Researcher: The target is Exportin-4: MMAAALGPPEVIAQLENAAKVLMAPPSMVNTEQRQHAEHIFLSFRKSKSPFAVCKHILETSKVDYVLFQAATAIMEAVVREWILLEKASIESLRTFLLTYVLQRPHKLWPVQFSLHC

The starting antibody Fv, numbered sequentially along each chain, is: VH: EVQLVQSGAEVKKPGESLKISCKGSGYSFTDSYIGWVRQMPGKGLEWMGVIDMDDSYTRYSPSFQGQVTISADKSISTAYLQWSSLKASDTAMYYCARDLFGFIVLDDEVDESVWGKGTTVTVSS VL: QSVLTQPPSASGTPGQRVTISCSGSSSNIEKNVVYWYQQLPGTAPKLFIYRNNERPSGVPDRFSGSKSGTSASLAISGLRSEDEADYYCAADDIENFLFVFGTGTKVTVL

Predicted starting complex, target first:
């Protein structure tokens, strides 16, 4: 594992803060703040080769929305970068995600996520 | 390589409109945020706002909200900063730069931060 | 409005270590990454530190960044005459969705 692949430690705090904004009542945040929080996740989802960072997020965050976004980012990155990934790496990621999802009590995880695995 | 080319110096009178430009080259149109920075003579740097060149998502500093318009023309990889009615207090150097947006990105070109050379705007009677 | 506060000036003789403080808040420095920019007279700012303590390619390793709590610091070891410039800290402010510059520090080499 290469330490440089994890990115800055503040990234989890950023994602958790954005999730808090998206869940906040309208009296606490305005529309522009919500749009920016949504944009943070959209930008995160576009990350190139986010696998190590997202696996770390899945292992350390306790915020359900952040966990969902990290898992989604892995799946979207596999789809975008499939040609560049070794088959063994794809199978390792698939096994990790399936094991992770099955170990969680989140019954509302999207069926689409499971199918991409 | 990646460059930001800003439009030339402007000398204007109060009340006139102005639109200055920042054209990118050597980068993917959809992968960039362009921030605008004001520096008044002898003063520090002030973040004015940012635009996502992919979808024109725009964020303004509260100090500049309603005072300027940030926009983009995606077809020519160009961002704009625009005033409808200039004031003498708008006299400053204006920079554009990549990636001056208030959030953290992964595996990004942040360490390759690119700034334009600036556009001097002078507003005087 | 969020503002990052820096001393207006700092100085040293060649070879000395100079530090520049940057004071912010929990919404910016504490919870987000910090950047440092050098601005030589008459030129655009140049990124010297990103992600709190990382240097872009081409920035000498005598420049170092750190942060603790709501404060950040830029250190210049082995001060040289070419380091005479204005230095700005900056940070994201994810709670307010802003990018914020510090007030700036003029470094003078004596």
């Amino acid at each position: 594992m290469m330490a440089a692949a994890l990115g800055p430690p503040e990234v989890i705090a950023q994602l958790e803060n954005a999730a808090k904004v998206l869940m906040a009542p309208p009296s606490m945040v305005n529309t522009e703040q919500r749009q920016h929080a949504e944009h943070i996740f959209l930008s995160f989802r576009k990350s190139k080769s986010p696998f190590a960072v997202c696996k770390h997020i899945l292992e350390t965050s306790k915020v359900d929305y952040v966990l969902f976004q990290a898992a989604t980012a892995i799946m979207e990155a596999v789809v975008r970068e499939w040609i560049l990934l070794e088959k063994a790496s794809i199978e390792s990621l698939r096994t990790f995600l399936l094991t992770y999802v099955l170990q969680r009590p989140h019954k509302l995880w999207p069926v689409q996520f499971s199918l991409h695995c | 390589e990646v460059q930001l080319v800003q439009s030339g110096a402007e000398v204007k009178k109060p009340g006139e409109s102005l639109k200055i430009s920042c054209k990118g080259s050597g980068y993917s149109f959809t992968d960039s945020y362009i921030g605008w920075v004001r520096q008044m003579p002898g003063k520090g740097l002030e973040w004015m706002g940012v635009i996502d060149m992919d979808d024109s998502y725009t964020r303004y500093s509260p100090s500049f909200q309603g005072q300027v318009t940030i926009s983009a023309d995606k077809s020519i990889s160009t961002a704009y900063l625009q005033w409808s009615s200039l004031k003498a207090s708008d006299t400053a150097m204006y920079y554009c730069a990549r990636d001056l947006f208030g959030f953290i990105v992964l595996d990004d070109e942040v360490d390759e931060s690119v700034w334009g050379k600036g556009t001097t705007v002078t507003v005087s009677s | 409005q969020s503002v990052l506060t820096q001393p207006p000036s700092a100085s040293g003789t060649p070879g000395q270590r100079v530090t520049i403080s940057c004071s912010g808040s929990s919404s910016n420095i504490e919870k987000n990454v910090v950047y440092w920019y050098q601005q030589l007279p008459g030129t655009a700012p140049k990124l010297f530190i990103y992600r709190n303590n990382e240097r872009p390619s081409g920035v000498p390793d005598r420049f170092s960044g750190s942060k603790s709590g709501t404060s950040a610091s830029l250190a210049i070891s082995g001060l040289r005459s070419e380091d005479e410039a204005d230095y700005y800290c900056a940070a994201d402010d994810i709670e307010n969705f802003l990018f914020v510059f510090g007030t700036g520090t003029k470094v003078t080499v004596l």

All structures and effects on binding discussed here are computed, not measured.

What happens with VH Ile104Glu in CDR-H3, VL Val33His in CDR-L1 and VL Phe97Thr in CDR-L3?

Modeller: This candidate is predicted to diminish binding sharply. In the starting template, VH Ile104 rests against target Gln14, VL Val33 against target Glu10, and VL Phe97 against target Val21, Gln33, His36 and Ile40. With all three made more polar, no reliable pose emerges. Lost nonpolar packing is a plausible cause, though no change can be singled out.

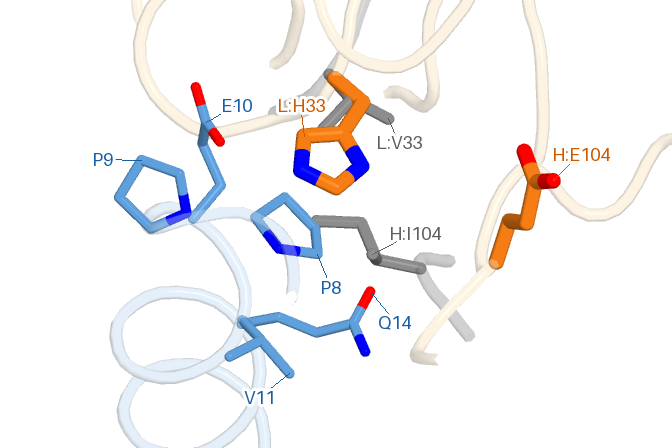
VH Ile104Glu and VL Val33His, overlaid on the template's pose near target Glu10, Val11 and Gln14, with old side chains gray, new ones orange and target residues blue. Only one of the repeated predictions is pictured each time, with dashes for its possible hydrogen bonds; the text counts only contacts that most of the models share.

Researcher: What about VH Tyr33Ser, in CDR-H1?

Modeller: It is predicted to diminish binding. The tyrosine lies against target His39 and hydrogen-bonds to it, whereas the serine version has no dependable placement. Serine keeps a hydroxyl but probably lacks the reach and surface of a ring.

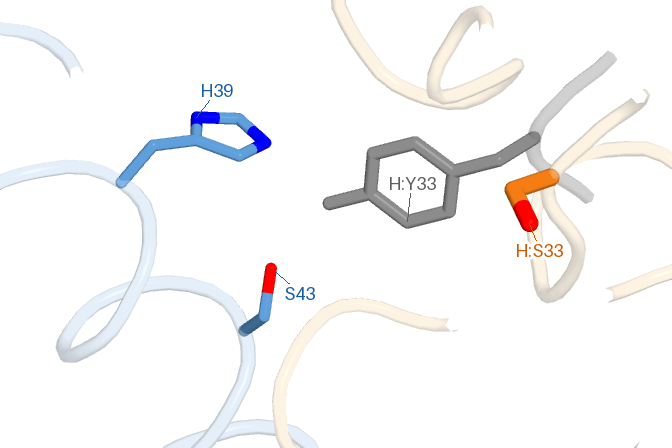
VH Tyr33Ser with target His39 and Ser43.

Researcher: And VH Tyr57Gly in CDR-H2, with VH Ile104Leu?

Modeller: Together they are predicted to diminish binding greatly. VH Tyr57 covers target Gln35, His36 and His39 and hydrogen-bonds to His36, none of which a glycine has the side chain to do. Leucine also alters the shape next to target Gln14. The pose becomes uncertain, and either change could contribute.

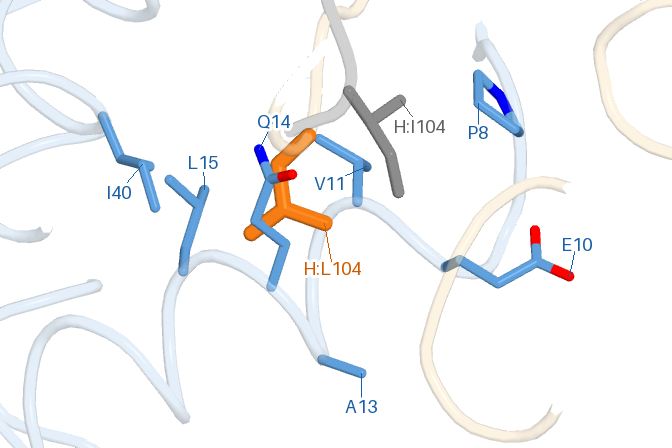
VH Ile104Leu, overlaid on the template's pose near target Val11, Gln14 and Ile40.

Researcher: How does VH Gly102Pro, in CDR-H3, fare?

Modeller: This one is predicted to boost binding and becomes the template. The glycine only grazes target His36, while the proline's backbone hydrogen-bonds to target Gln14. VL Ile94 gains packing on target Ala13, although VH Tyr33 loses its packing on target His39 and VL Phe97 on target Ile40. Proline restricts the backbone, so it may hold the loop in a useful shape.

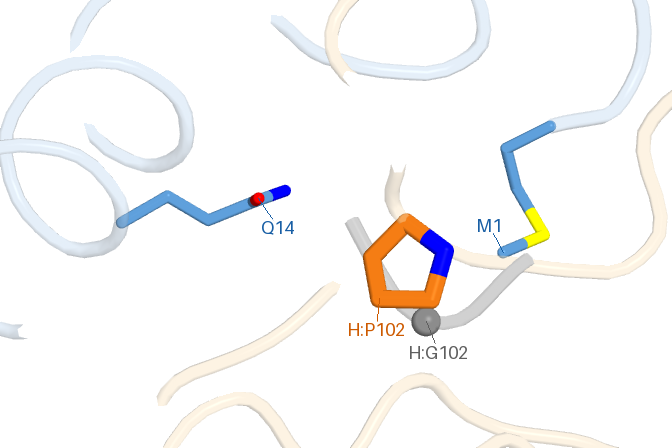
VH Gly102Pro near target Gln14, with the earlier binder overlaid on the candidate's pose.

Researcher: What does VH Asp52Trp do in CDR-H2?

Modeller: It is predicted to diminish binding severely. The aspartate touches and hydrogen-bonds to target His39 and forms a salt bridge with target Lys46. Tryptophan yields no convincing complex, perhaps because it removes the charge and crowds a site suited to a small side chain.

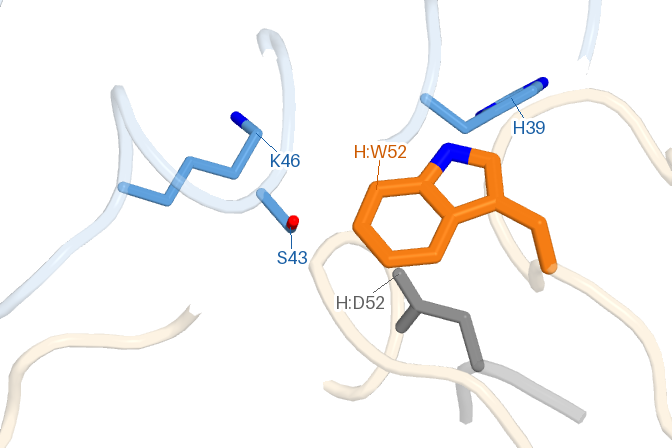
VH Asp52Trp with target His39, Ser43 and Lys46.

Researcher: Suppose VH Arg59Lys in CDR-H2 is paired with VH Asp107Ser in CDR-H3?

Modeller: The pair is predicted to diminish binding substantially. VH Arg59 makes a salt bridge with target Glu32 and leans on His36, while VH Asp107 just brushes target Lys48. The candidate cannot be placed reliably. Lysine keeps the charge but lacks arginine's flat tip, and serine removes an acid near a target lysine. Either could matter.

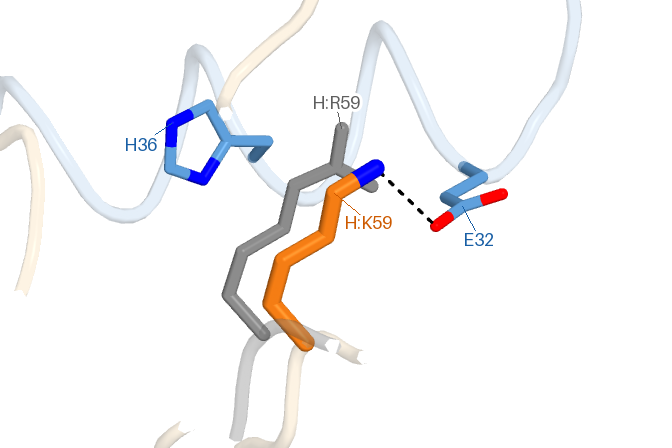
VH Arg59Lys with target Glu32 and His36.

Researcher: And VH Tyr57Arg with VH Arg59Met?

Modeller: These are predicted to diminish binding by a wide margin. The first removes the ring lying on target His36 and His39, and the second removes the charge paired with target Glu32. With no trustworthy pose, there is no sign that the new arginine makes up for either.

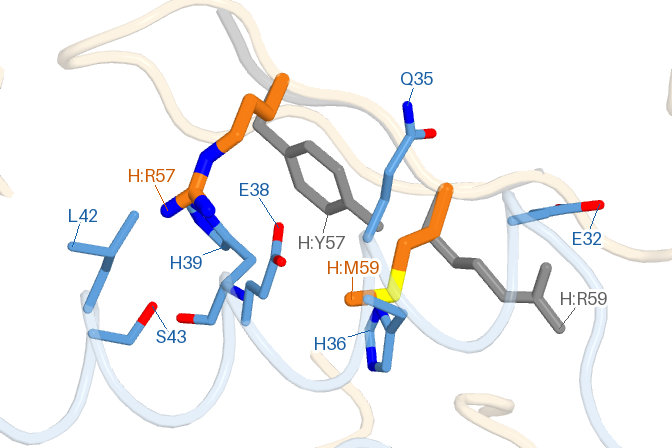
VH Tyr57Arg and VH Arg59Met, overlaid on the template's pose near target Glu32, His36 and His39.

Researcher: What of VH Asp55Lys in CDR-H2, plus VH Phe101Gly and VH Leu106Gly in CDR-H3?

Modeller: The combination is predicted to diminish binding heavily. In the template, VH Leu106 sits among target Val11, Phe44, Ser47, Pro50 and Val53, a largely hydrophobic patch, and VH Phe101 meets target His36. Glycines strip away both side chains and may loosen the loop, while VH Asp55Lys reverses a charge near target Lys46. No firm pose remains, and the effects cannot be separated.

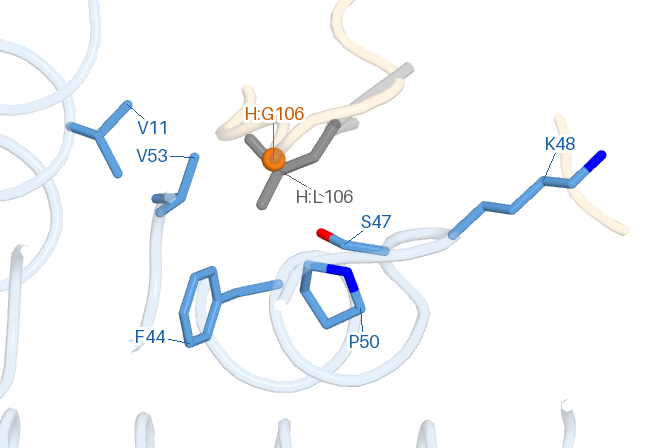
VH Leu106Gly with target Val11, Phe44, Ser47, Pro50 and Val53.

Researcher: How about VH Ile104Val with VL Lys31Glu, in CDR-L1?

Modeller: That candidate is predicted to diminish binding markedly and has no settled pose. In this template, VH Ile104 nestles against target Val11, Gln14, Leu15, Ile40 and Phe44, a space valine may underfill. VL Lys31 has no lasting contact, but reversing its charge could still matter, since the target has acidic residues such as Glu10.

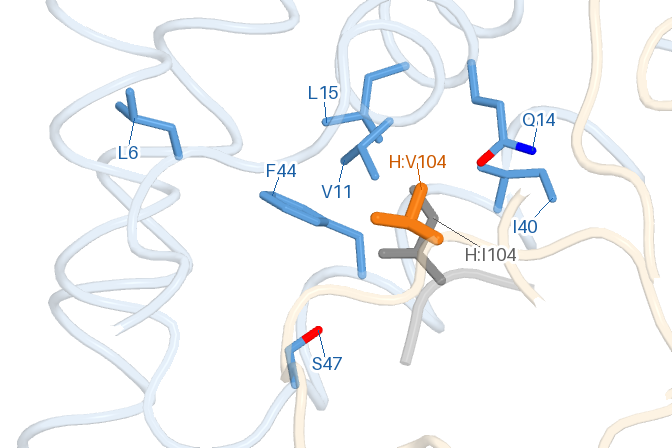
VH Ile104Val with target Val11, Gln14, Leu15, Ile40 and Phe44.

Researcher: What about VH Asp55Gln by itself?

Modeller: Even alone, it is predicted to diminish binding sharply, leaving the pose unresolved. The aspartate only skims target His39 and Lys46, so contacts do not explain so large an effect. Glutamine, like lysine before it, removes a negative charge that may attract target Lys46.

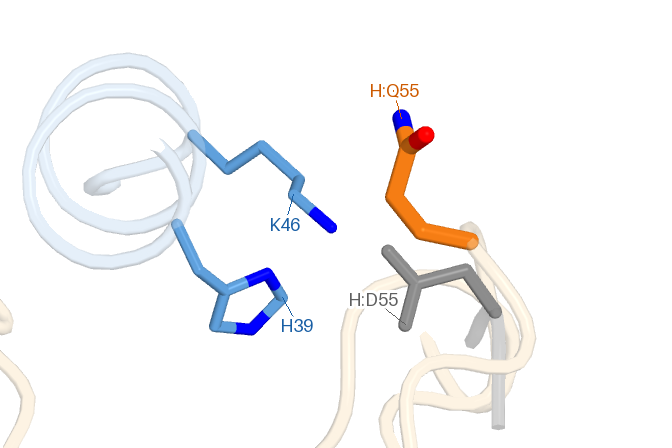
VH Asp55Gln with target His39 and Lys46.

Researcher: And VH Leu100Gln and VH Phe103Tyr in CDR-H3, together with VL Phe97Tyr?

Modeller: The three are predicted to diminish binding greatly. VH Phe103 lies on target His36 and His39, and VL Phe97 on target Val21, Gln33 and His36. Added hydroxyls may be hard to accommodate there. VH Leu100 makes no consistent contact but could support the loop. Without a credible pose, the cause stays open.

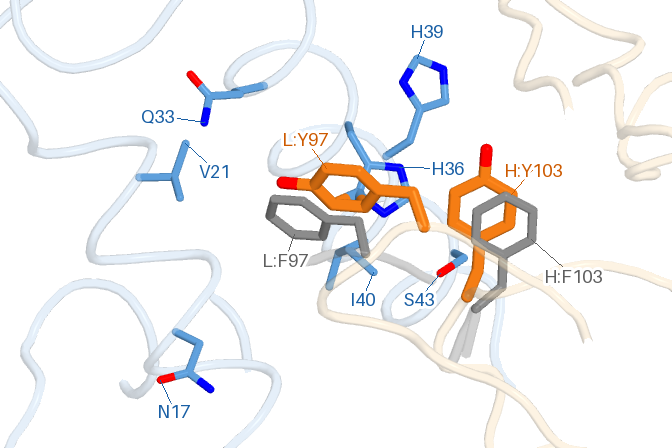
VH Phe103Tyr and VL Phe97Tyr with target Val21, Gln33, His36, His39 and Ile40.

Researcher: What does VH Phe103Val do alone?

Modeller: It is predicted to diminish binding severely. Phenylalanine spans target His36 and His39, but valine gives no reliable placement. Both are hydrophobic, which suggests that the ring's size and flat face matter too.

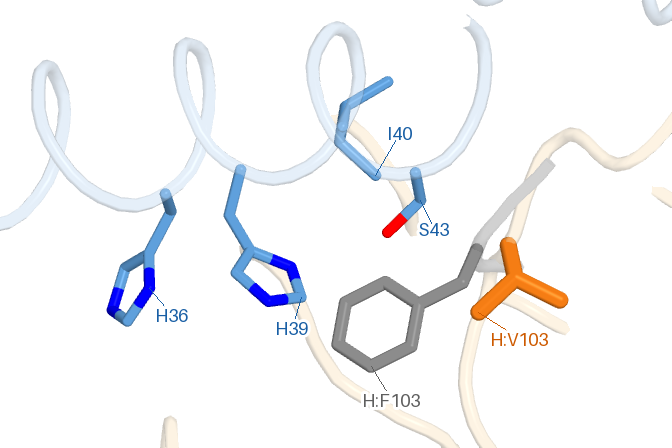
VH Phe103Val with target His36, His39, Ile40 and Ser43.

Researcher: How does VH Tyr33His fare with VL Asn32Ser, in CDR-L1?

Modeller: They are predicted to boost binding, and both enter the template. VH Tyr33 hydrogen-bonds to target Ser43 in the preceding template, whereas histidine only grazes it. VL Ser32 lightly touches target Glu10 and Gln14, where asparagine has no steady partner. VH Asp107 gains packing on target Lys48, and VL Phe97 regains target Ile40. However, the VH Arg59 salt bridge to target Glu32 and the VH Pro102 bond to target Gln14 disappear. These trades do not clearly explain the gain, and neither change can take sole credit.

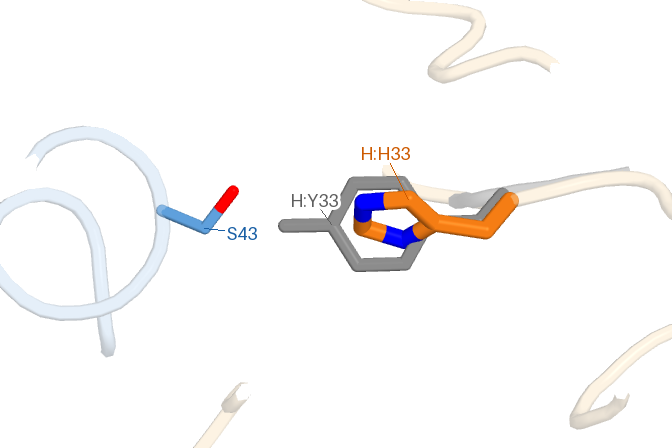
VH Tyr33His with target Ser43.

Researcher: What about VH Phe101Lys, with VL Glu95Thr and VL Asn96Lys in CDR-L3?

Modeller: This set is predicted to boost binding and is carried into the template. VH position 101 and VL position 96 have no stable contact before or after, and VL Thr95 skims target Asn17 and Gln33 as the glutamate did. The pose shifts, though. VH His33 now hydrogen-bonds to target His39, VH Pro102 rests on target His36, and VH Phe103 reaches target Ile40. A salt bridge from VH Asp55 to target Lys46 is lost, as are contacts from VH Val110 and VL Tyr50 to target Ala3. The benefit seems indirect, perhaps through loop shape or added positive charge.

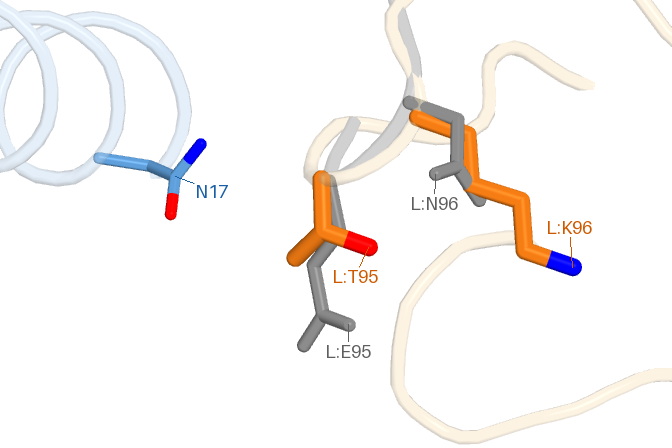
VL Glu95Thr and VL Asn96Lys with target Asn17.

Researcher: And VH Asp31Leu in CDR-H1, VL Arg51Thr in CDR-L2 and VL Phe97Tyr?

Modeller: These are predicted to diminish binding. VL Tyr97 keeps target Gln33 and His36 but loses Val21, Ala37 and Ile40, suggesting that its hydroxyl suits this nonpolar patch poorly. VH Leu31 gives up a faint contact with target Lys48, while VL Thr51 gains target Pro8. VH Arg59 trades packing on target His36 for the Glu32 salt bridge, and VL Ile94 leaves target Ala13. Lost packing may outweigh the gains, but no change is isolated.

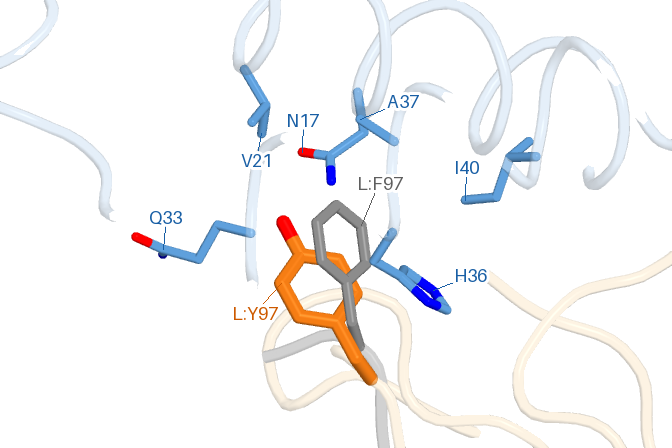
VL Phe97Tyr with target Val21, Gln33, His36, Ala37 and Ile40.

Researcher: What happens with VH Tyr57Thr and VH Phe103Asn?

Modeller: They are predicted to diminish binding drastically. VH Tyr57 covers target Gln35, His36 and His39, and VH Phe103 covers target His36, His39, Ile40 and Ser43. Small polar replacements leave no dependable pose, probably because the target's histidines lose both aromatic partners.

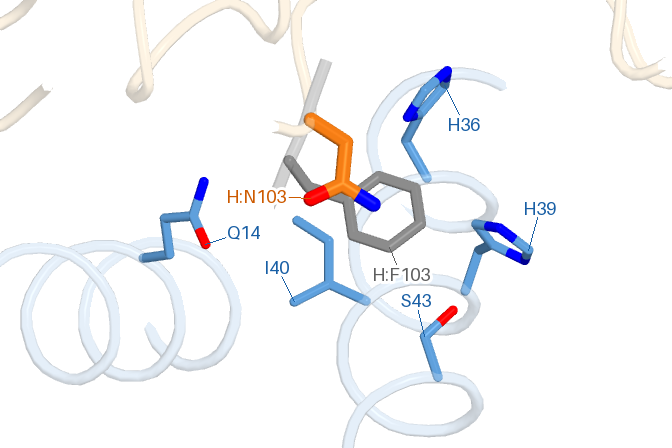
VH Phe103Asn with target His36, His39, Ile40 and Ser43.

Researcher: Which design is best overall?

Modeller: The one carrying VH Tyr33His, Phe101Lys and Gly102Pro, with VL Asn32Ser, Glu95Thr and Asn96Lys. Together these are predicted to boost binding greatly over the start, with a confidently modelled interface: VH: EVQLVQSGAEVKKPGESLKISCKGSGYSFTDSHIGWVRQMPGKGLEWMGVIDMDDSYTRYSPSFQGQVTISADKSISTAYLQWSSLKASDTAMYYCARDLKPFIVLDDEVDESVWGKGTTVTVSS VL: QSVLTQPPSASGTPGQRVTISCSGSSSNIEKSVVYWYQQLPGTAPKLFIYRNNERPSGVPDRFSGSKSGTSASLAISGLRSEDEADYYCAADDITKFLFVFGTGTKVTVL

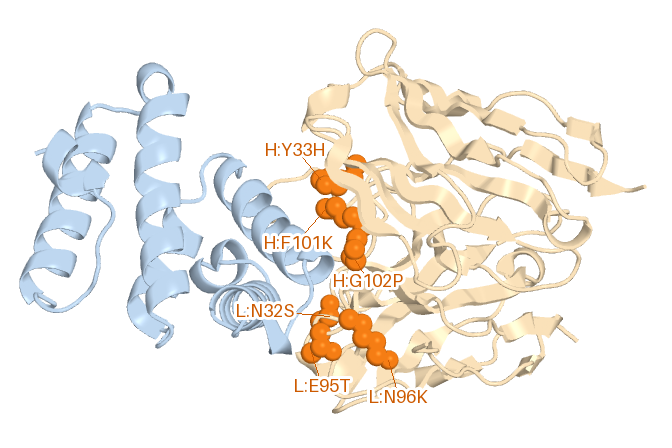
The final complex, with the target pale blue, the binder pale orange and side chains that differ from the start as orange spheres.

Researcher: So what does this target want from a binder?

Modeller: The predictions favor aromatic rings at VH 57 and 103 against the helix bearing target His36 and His39, with a hydrogen-bonding ring at VH 33. They favor nonpolar side chains beside it: VL Phe97 on target Val21, Ala37 and Ile40, VH Leu106 on target Val11, Phe44, Pro50 and Val53, and VH Ile104 near target Val11. Proline suits VH 102.

Polar partners complete the modelled interface. VH Asp52 bonds to target His39, VH Asp54 pairs with target Lys46, and VL Asn52 and Lys67 engage target Glu10.

Single changes argue against serine at VH 33, valine at VH 103, tryptophan at VH 52 and glutamine at VH 55. Combined changes argue more tentatively against replacing VH Tyr57, Arg59, Ile104 or Leu106, or making VL Phe97 more polar.